The starting design is a 64-residue minibinder that lays the edge of its β-sheet against a strand of the ribosome maturation factor RimM from Gammaproteobacteria. All structures and binding outcomes here are computed, not measured.

Target sequence: MGRLGAARGLKGWLRVKSFADPPEQLENYRTWNLLVNDQCREMTLRRFRTTPRGLECLLDGVETRDAAEALRGAEIRVNRADLPPAGENEWYWADLEGLDVLNLEGRLLGRVHGLMATGANDVLIVQGERRRLIPFVQGSRVREIDLQARQLIVDWDPAD

Starting design: DSAEILWYSKQINSDGEPVYTVLYRVTDEDGNSATIVRWFSSKEEVERYFLDRYGFRFDDSNLQ

Co-folded model of the target and the binder:
Amino acid sequence: MGRLGAARGLKGWLRVKSFADPPEQLENYRTWNLLVNDQCREMTLRRFRTTPRGLECLLDGVETRDAAEALRGAEIRVNRADLPPAGENEWYWADLEGLDVLNLEGRLLGRVHGLMATGANDVLIVQGERRRLIPFVQGSRVREIDLQARQLIVDWDPAD
Amino acid sequence: DSAEILWYSKQINSDGEPVYTVLYRVTDEDGNSATIVRWFSSKEEVERYFLDRYGFRFDDSNLQ
């Protein structure tokens, strides 16, 4: 689906040659499989931008020019099952894991660690100072999922 | 693409309305997979979604 070019700047940005049609469609794939010197690495697309000089991307964990240059020339492959951002009422689990979980007052309760069926309630496993099991029910305990802010808002008393 | 339901449940929200939660894995022709959680408002929506999108009949008799 494309190829990584030279590093751009000092913060890990890379030029992208996209073979997608239209070229910007490559941004819709969150997970890129990079082939570098016959070795394959899975990497997450963090940001993607169009500039007057072409397309550029920022990959998760690539934060320096040296790290970016190590990826120069990599072939970009994408999974056909990797769809554009999830639609209404659905989420890729990989996007939920590790989100900060805040209550309605803005207090941090922990981070998302898992989802578990309990027979009575399906629960979101939230790991902070202690493990909390919060019913994963839209319009009840789970009030907002904001992937851009990387936050999940719950109606939950910190004492519980 | 194919889908495998990992678990499925029904819960009642604070307005007294049912919420169906389905956790499923989608696998493409090359064997790549992703796990998705999705909320539905009825069992009929679950059945329609999986039949329309993945071509199989939802059967909750096989889930715990």

On the binder's third strand, Thr35, Val37 and Trp39 make backbone hydrogen bonds with RimM Trp93, Trp91 and Asn89, respectively. The first strand lies across RimM Leu115, Ala117 and Asp122. Each trial mutates the binder and is compared with the best design so far, called the reference.

Trial 1 makes p.Ile36Tyr on the third strand, where isoleucine rests against RimM Tyr92. The variant underperforms in silico and is dropped. It has no reliable bound model, so there are no contacts to show why the larger ring is unfavorable in this background.

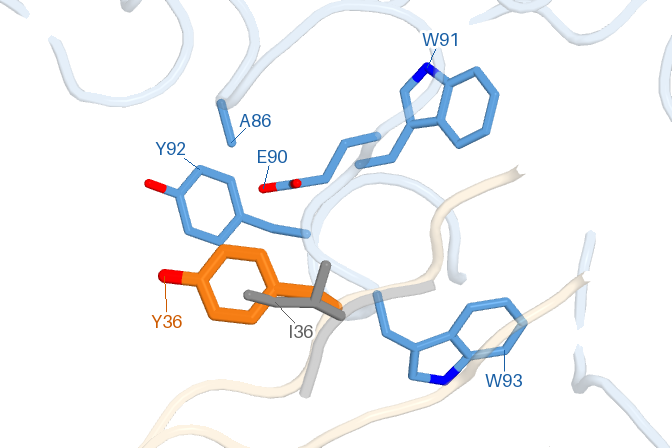
Binder p.Ile36Tyr near RimM Glu90 and Tyr92, with the old side chain gray, the new one orange and target residues blue. These views use one predicted model apiece and draw its polar contacts as dashes; some don't hold up in repeat predictions, and the text doesn't count them.

Trial 2 combines p.Gln11Thr, p.Glu29Gln, p.Asp30Gln and p.Arg38Gln. First-strand Gln11 touches RimM Asn121 and Val137 and hydrogen-bonds to the Asp122 backbone, Arg38 forms a salt bridge with RimM Glu90, and the two loop acids have no lasting partner. Together they underperform in silico, leaving the binder's placement uncertain. Shortening residue 11 or neutralizing residue 38 could be responsible, but neither is isolated.

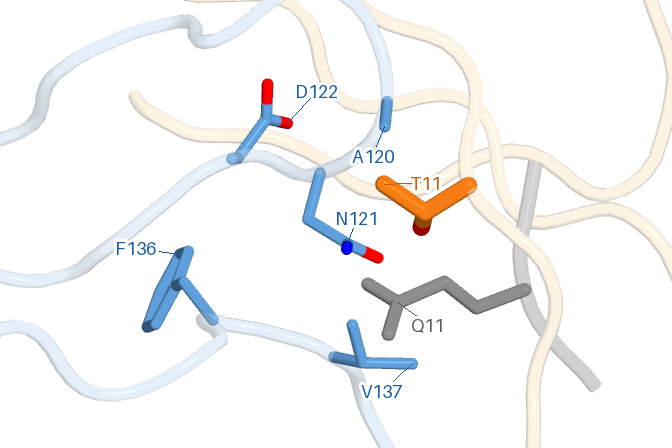
Binder p.Gln11Thr beside RimM Asn121, Asp122 and Val137.

In trial 3, p.Val37Tyr replaces a valine nestled among RimM Trp91, Leu115 and Phe136. It underperforms the reference in silico, and no dependable complex emerges. Tyrosine is probably too large or too polar for this hydrophobic site.

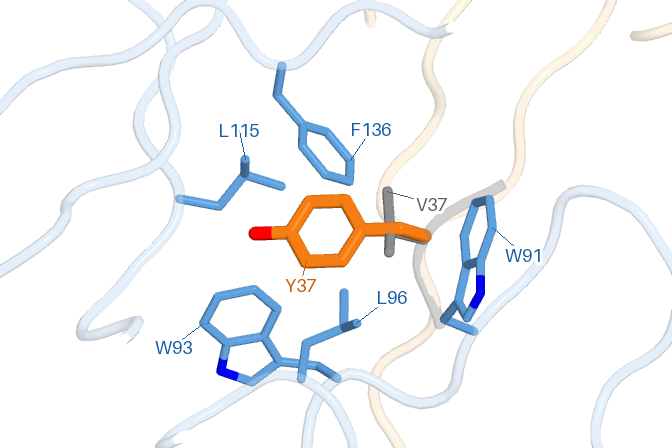
Binder p.Val37Tyr, overlaid on the reference pose, with RimM Trp91, Leu115 and Phe136.

Trial 4 tests p.Trp39Leu, at a tryptophan that contacts RimM Trp91, Phe136, Val137, Gln138 and Val142 and hydrogen-bonds to the Phe136 backbone. Leucine underperforms in silico, so the starting design remains the reference. The bound arrangement is unresolved, though a smaller aliphatic side chain would plausibly underfill this pocket.

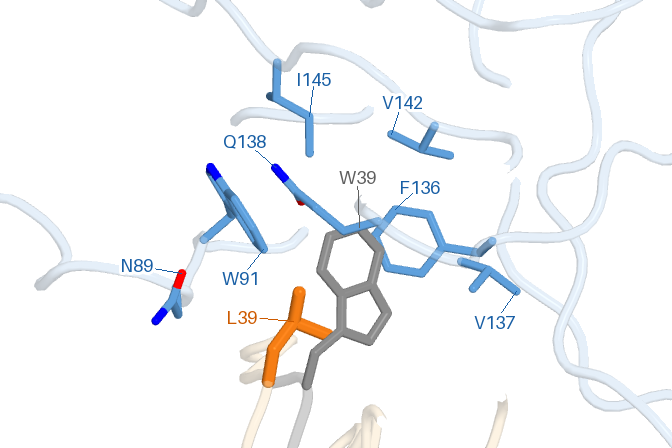
Binder p.Trp39Leu among RimM Trp91, Phe136 and Val142.

Trial 5 reverses a charge with p.Asp30Lys, at a loop position with no persistent target contact. This outperforms in silico and becomes the reference. The lysine has no steady partner either, but binder Gln11 gains a hydrogen bond to RimM Asp122, and binder Asn13 reaches RimM Gln138 and Gly139. Binder Trp39 loses its bond to the target's Phe136 backbone. Longer-range electrostatics may help, since local contacts offer no explanation.

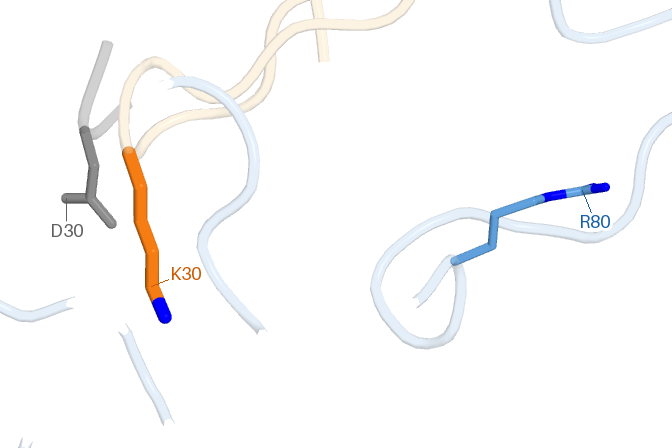
Binder p.Asp30Lys shown with RimM Arg80.

The mutation in trial 6 is p.Arg38Lys. The arginine lies against RimM Glu90, pairs with its charge and hydrogen-bonds to the target's Glu88 backbone. Lysine outperforms it in silico and is carried forward. The new side chain keeps the positive charge and all the same interactions, so the contacts do not account for the gain.

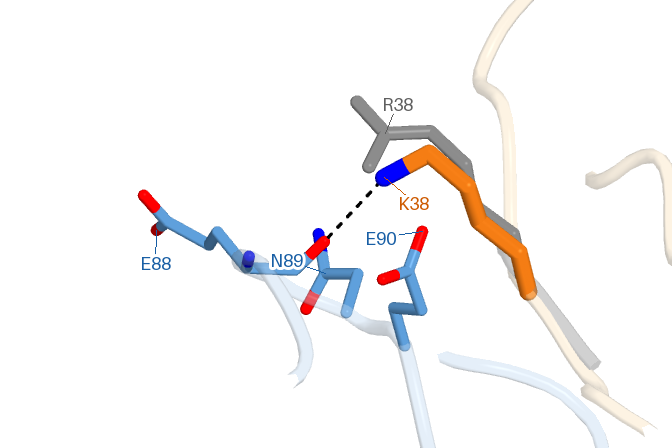
Binder p.Arg38Lys next to RimM Glu88, Asn89 and Glu90.

Trial 7 introduces p.Trp39Phe where the indole spans the pocket from RimM Trp91 to Val142. In silico, the variant underperforms. Phenylalanine keeps the strand pairing and still touches RimM Trp91, Phe136 and Gln138, but no longer Val137 or Val142. Binder Asn13, Val19 and Thr21 also lose contacts. A single ring seems too small to cover the site.

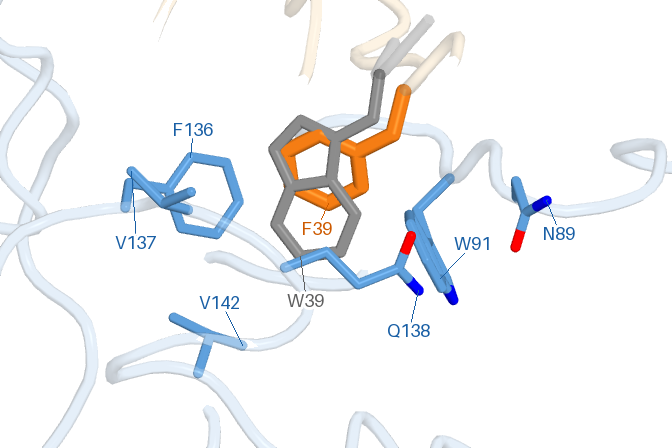
Binder p.Trp39Phe with RimM Trp91, Phe136, Val137 and Val142.

Trial 8 brings together p.Asp1Glu, p.Ser14Asn, p.Asn32Asp and p.Ile36Tyr. Beforehand, Asp1 has no regular partner, loop residue Ser14 hydrogen-bonds to RimM Gly139 and Ser140, Asn32 bonds to the backbone of RimM Arg30, and Ile36 touches RimM Glu90 and Tyr92. The combination outperforms in silico, and all four mutations enter the reference.

Tyr36 keeps those neighbors and also reaches RimM Pro84, hydrogen-bonding to its backbone. Asn14 retains the bond to RimM Gly139 and leans on Ser140, while Glu1 and Asp32 only graze the target. Binder Lys38 loses its salt bridge. The tyrosine's reach may contribute, but the same mutation underperforms alone in trial 1, so either its effect depends on the background or its companions supply the gain.

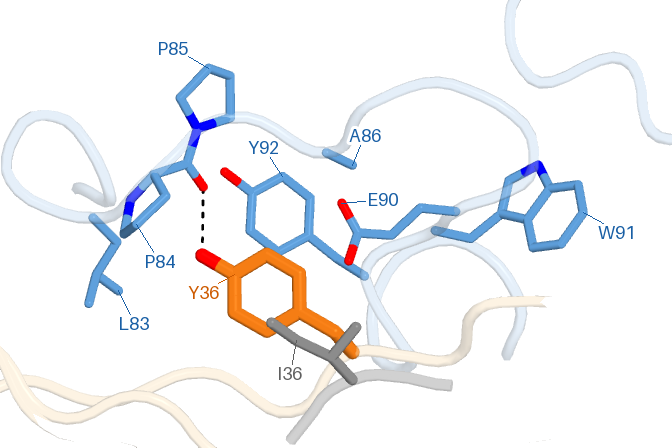
Binder p.Ile36Tyr near RimM Pro84, Glu90 and Tyr92.

Trial 9 repeats p.Trp39Phe on this new reference, where tryptophan still occupies the same pocket. Phenylalanine again underperforms in silico. Contact with RimM Val137 and Val142 disappears as before, and binder Val19 parts from RimM Gln138. Seeing this in two backgrounds strengthens the inference that the pocket suits the full indole.

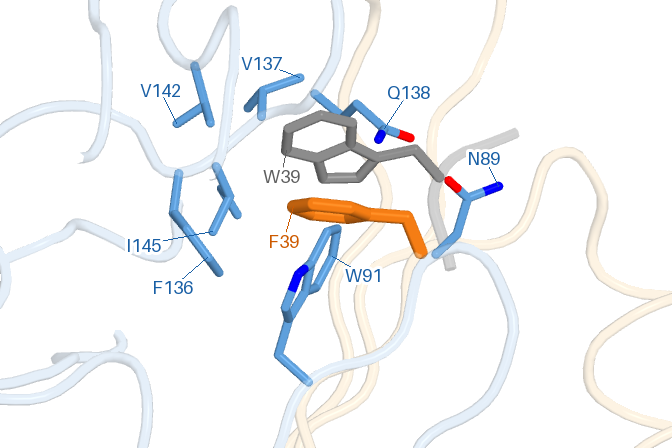
Binder p.Trp39Phe among RimM Trp91, Val137, Gln138 and Val142.

In trial 10, p.Thr35Pro alters a residue that rests on RimM Trp93 and pairs with its backbone. The variant roughly matches the reference in silico and is not kept. Proline preserves both interactions and adds contact with RimM Asn28. It has no amide hydrogen to donate, so the pairing presumably survives through its carbonyl.

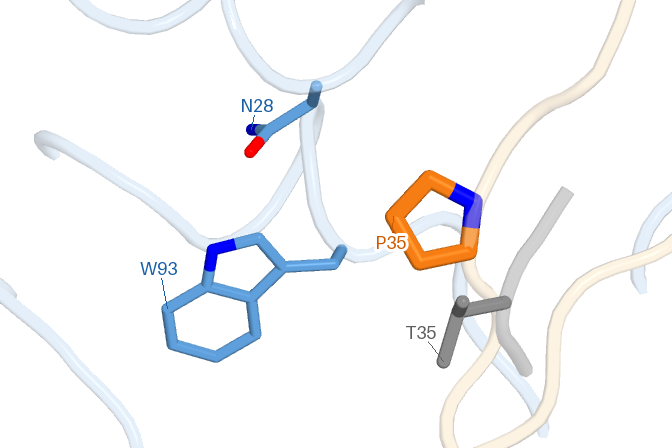
Binder p.Thr35Pro with RimM Asn28 and Trp93.

Trial 11 makes p.Trp7Met on the first strand, where tryptophan covers RimM Leu115, Ala117 and Asp122. Methionine outperforms in silico and joins the reference. It touches the same residues, while binder Gln11 trades a hydrogen bond to RimM Asp122 for one to the target's Phe136 backbone. A slimmer, flexible side chain may let the sheet settle more comfortably.

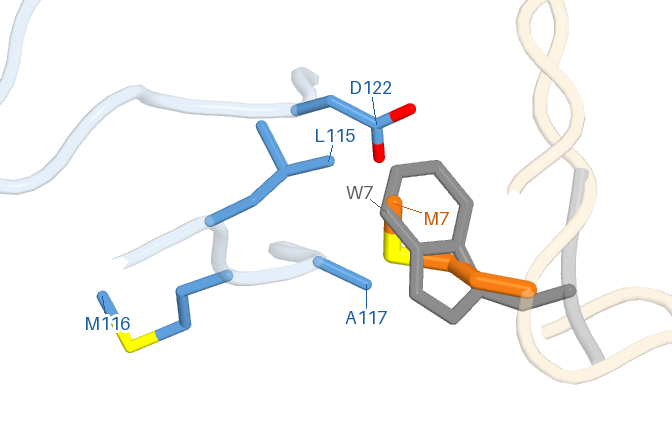
Binder p.Trp7Met against RimM Leu115, Ala117 and Asp122.

Trial 12 joins three reversions, p.Asn14Ser, p.Lys30Asp and p.Tyr36Ile, with p.Val37Ile. In the reference, Asn14 bonds to RimM Gly139 and Ser140, and Lys30 now forms a salt bridge with RimM Asp82. Tyr36 contacts RimM Pro84, Glu90 and Tyr92, and Val37 sits on RimM Trp91 and Phe136. The set underperforms in silico by a wide margin.

The binder shifts on the target. Ser14 keeps only RimM Gly139, Ile36 keeps only RimM Tyr92, and the loop's salt bridge vanishes. Ile37 adds RimM Leu115, and Lys38 regains its bridge to RimM Glu90. Losing the hold around the target's Asp82 and Pro84 is a plausible cause, though no single mutation can be blamed.

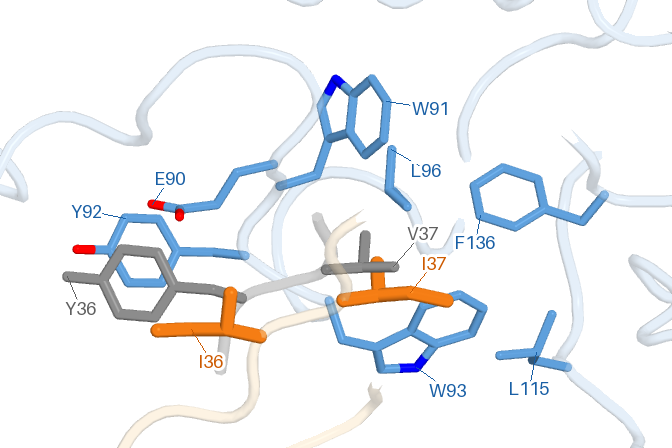
Binder p.Val37Ile and p.Tyr36Ile with RimM Trp91, Tyr92, Leu115 and Phe136.

Trial 13 tests p.Ser33Val, at a third-strand serine whose backbone pairs with RimM Asn28. The mutation underperforms in silico. Valine merely brushes RimM Tyr29 and Leu83, the pairing is gone, and neighboring binder Asp32 loses its hydrogen bonds to RimM Thr31. Although valine generally suits strands, its branched side chain may displace this stretch.

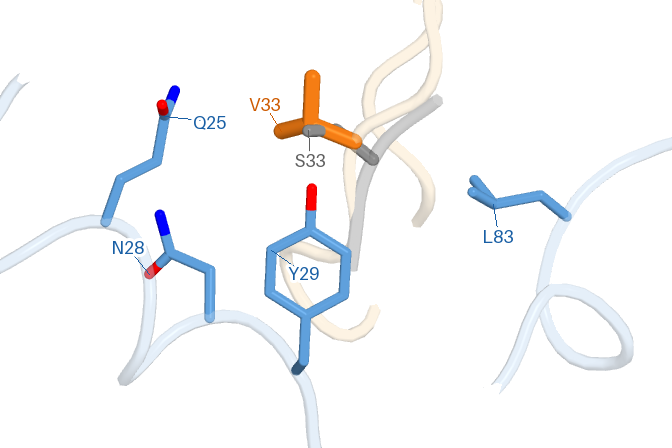
Binder p.Ser33Val near RimM Asn28, Tyr29 and Leu83.

Trial 14 combines p.Val19Tyr, p.Thr21His, p.Asp32Leu and p.Ser33Asn. On the second strand, Val19 contacts RimM Val137 and Gln138, and Thr21 skims RimM Asp122 and Phe136. Asp32 hydrogen-bonds to RimM Arg30 and Thr31, and Ser33 to RimM Asn28. This variant underperforms heavily in silico and cannot be placed reliably on the target. Crowding at the second strand and loss of the aspartate's hydrogen bonds are both possible, but cannot be separated.

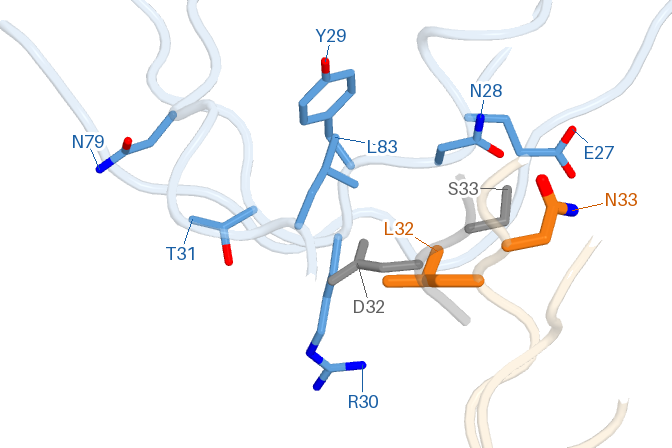
Binder p.Asp32Leu and p.Ser33Asn beside RimM Asn28, Arg30 and Thr31.

In trial 15, p.Asp28Asn neutralizes a second-strand aspartate that touches RimM Leu83 and lies near the likewise negative Asp82. The result is about level in silico, and the reference stands. Asparagine keeps the leucine contact and bonds to the backbone of RimM Asp82. However, binder Asp32 now approaches that acid, so the repulsion may simply have moved.

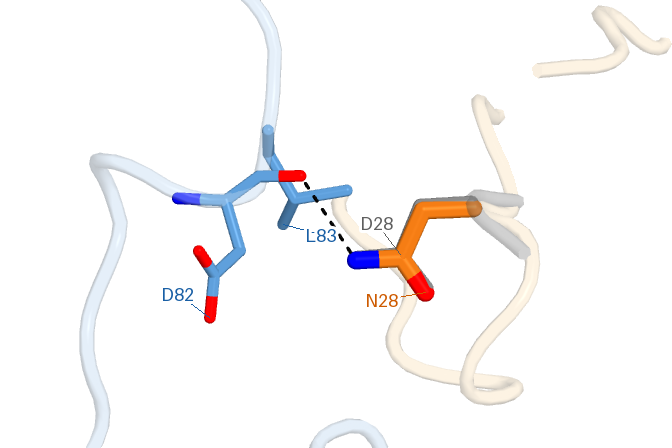
Binder p.Asp28Asn next to RimM Asp82 and Leu83.

Trial 16 makes p.Val26Phe, enlarging a second-strand residue that rests on RimM Leu83. It performs much like the reference in silico and is not adopted. The ring extends to RimM Pro84, and binder Arg53 gains a salt bridge with RimM Glu90. Those gains may be offset as binder Glu1 leaves RimM Pro84 and binder Asp32 loses a bond to RimM Thr31.

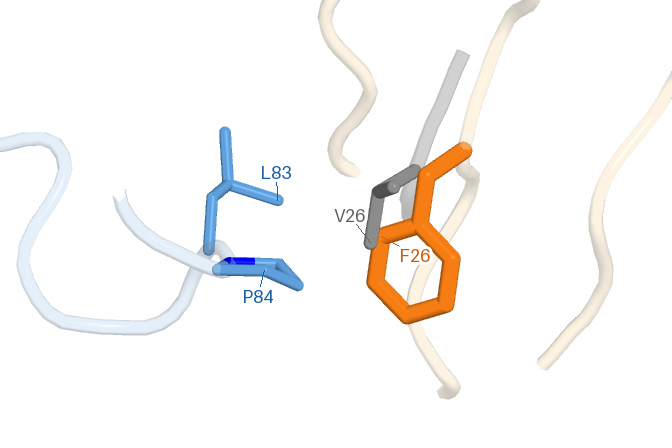
Binder p.Val26Phe with RimM Leu83 and Pro84.

Trial 17 applies p.Lys30Ser to the loop lysine paired with RimM Asp82. Serine underperforms in silico, so lysine stays. The new residue finds no lasting partner, and binder Asp32 and Ser33 lose their hydrogen bonds to the target's backbone. Together with trial 5, this suggests that a positive charge here helps position the loop and adjoining strand.

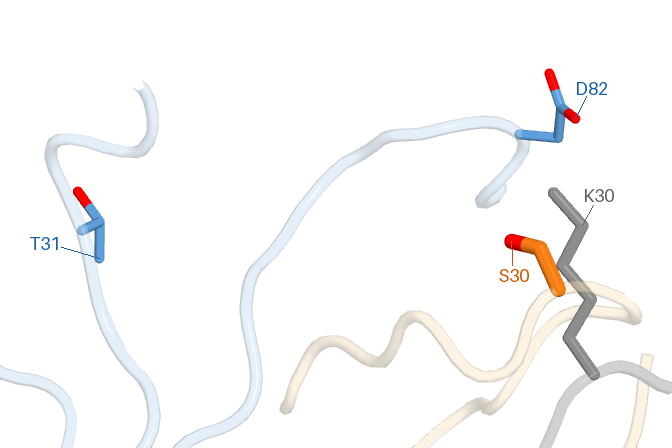
Binder p.Lys30Ser shown with RimM Thr31 and Asp82.

The best design overall is the reference established in trial 11, carrying p.Asp1Glu, p.Trp7Met, p.Ser14Asn, p.Asp30Lys, p.Asn32Asp, p.Ile36Tyr and p.Arg38Lys. It far outperforms the starting design in silico, and its interface is predicted with confidence.

Final design: ESAEILMYSKQINNDGEPVYTVLYRVTDEKGDSATYVKWFSSKEEVERYFLDRYGFRFDDSNLQ

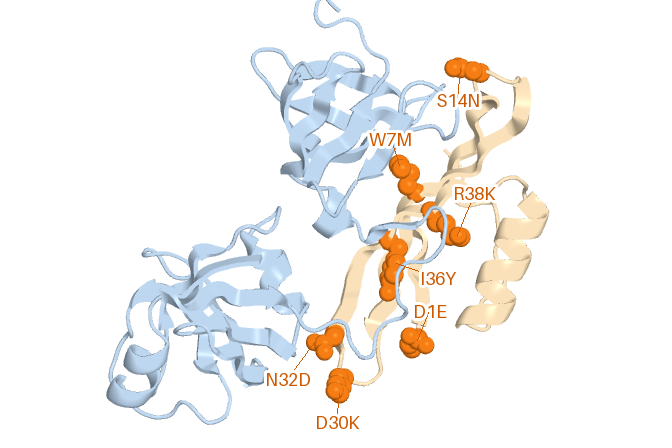
The final complex, with RimM pale blue, the binder pale orange and side chains that differ from the start as orange spheres.

Against this target, the predictions favor an edge strand paired through binder positions 35, 37 and 39, with a compact hydrophobic valine at 37 and a full tryptophan at 39. They prefer lysine to arginine at 38 and methionine to tryptophan at 7, although the direct partners stay the same. At 30 they favor lysine, within reach of RimM Asp82.

Around that core, the favored binder has Asp32 and a small Ser33 hydrogen-bonding to the RimM segment from Asn28 to Thr31, Gln11 against RimM Asp122, Asn14 beside RimM Gly139, and Tyr36 reaching RimM Pro84. Support for the choices at 11, 14, 32 and 36 comes only from combined mutations, and tyrosine at 36 is unfavorable alone in the starting background.

The predictions argue against shrinking binder residue 39, putting tyrosine at 37 or valine at 33, and removing the positive charge at 30. The extra contacts available at 26, 28 and 35 bring no clear gain in predicted binding.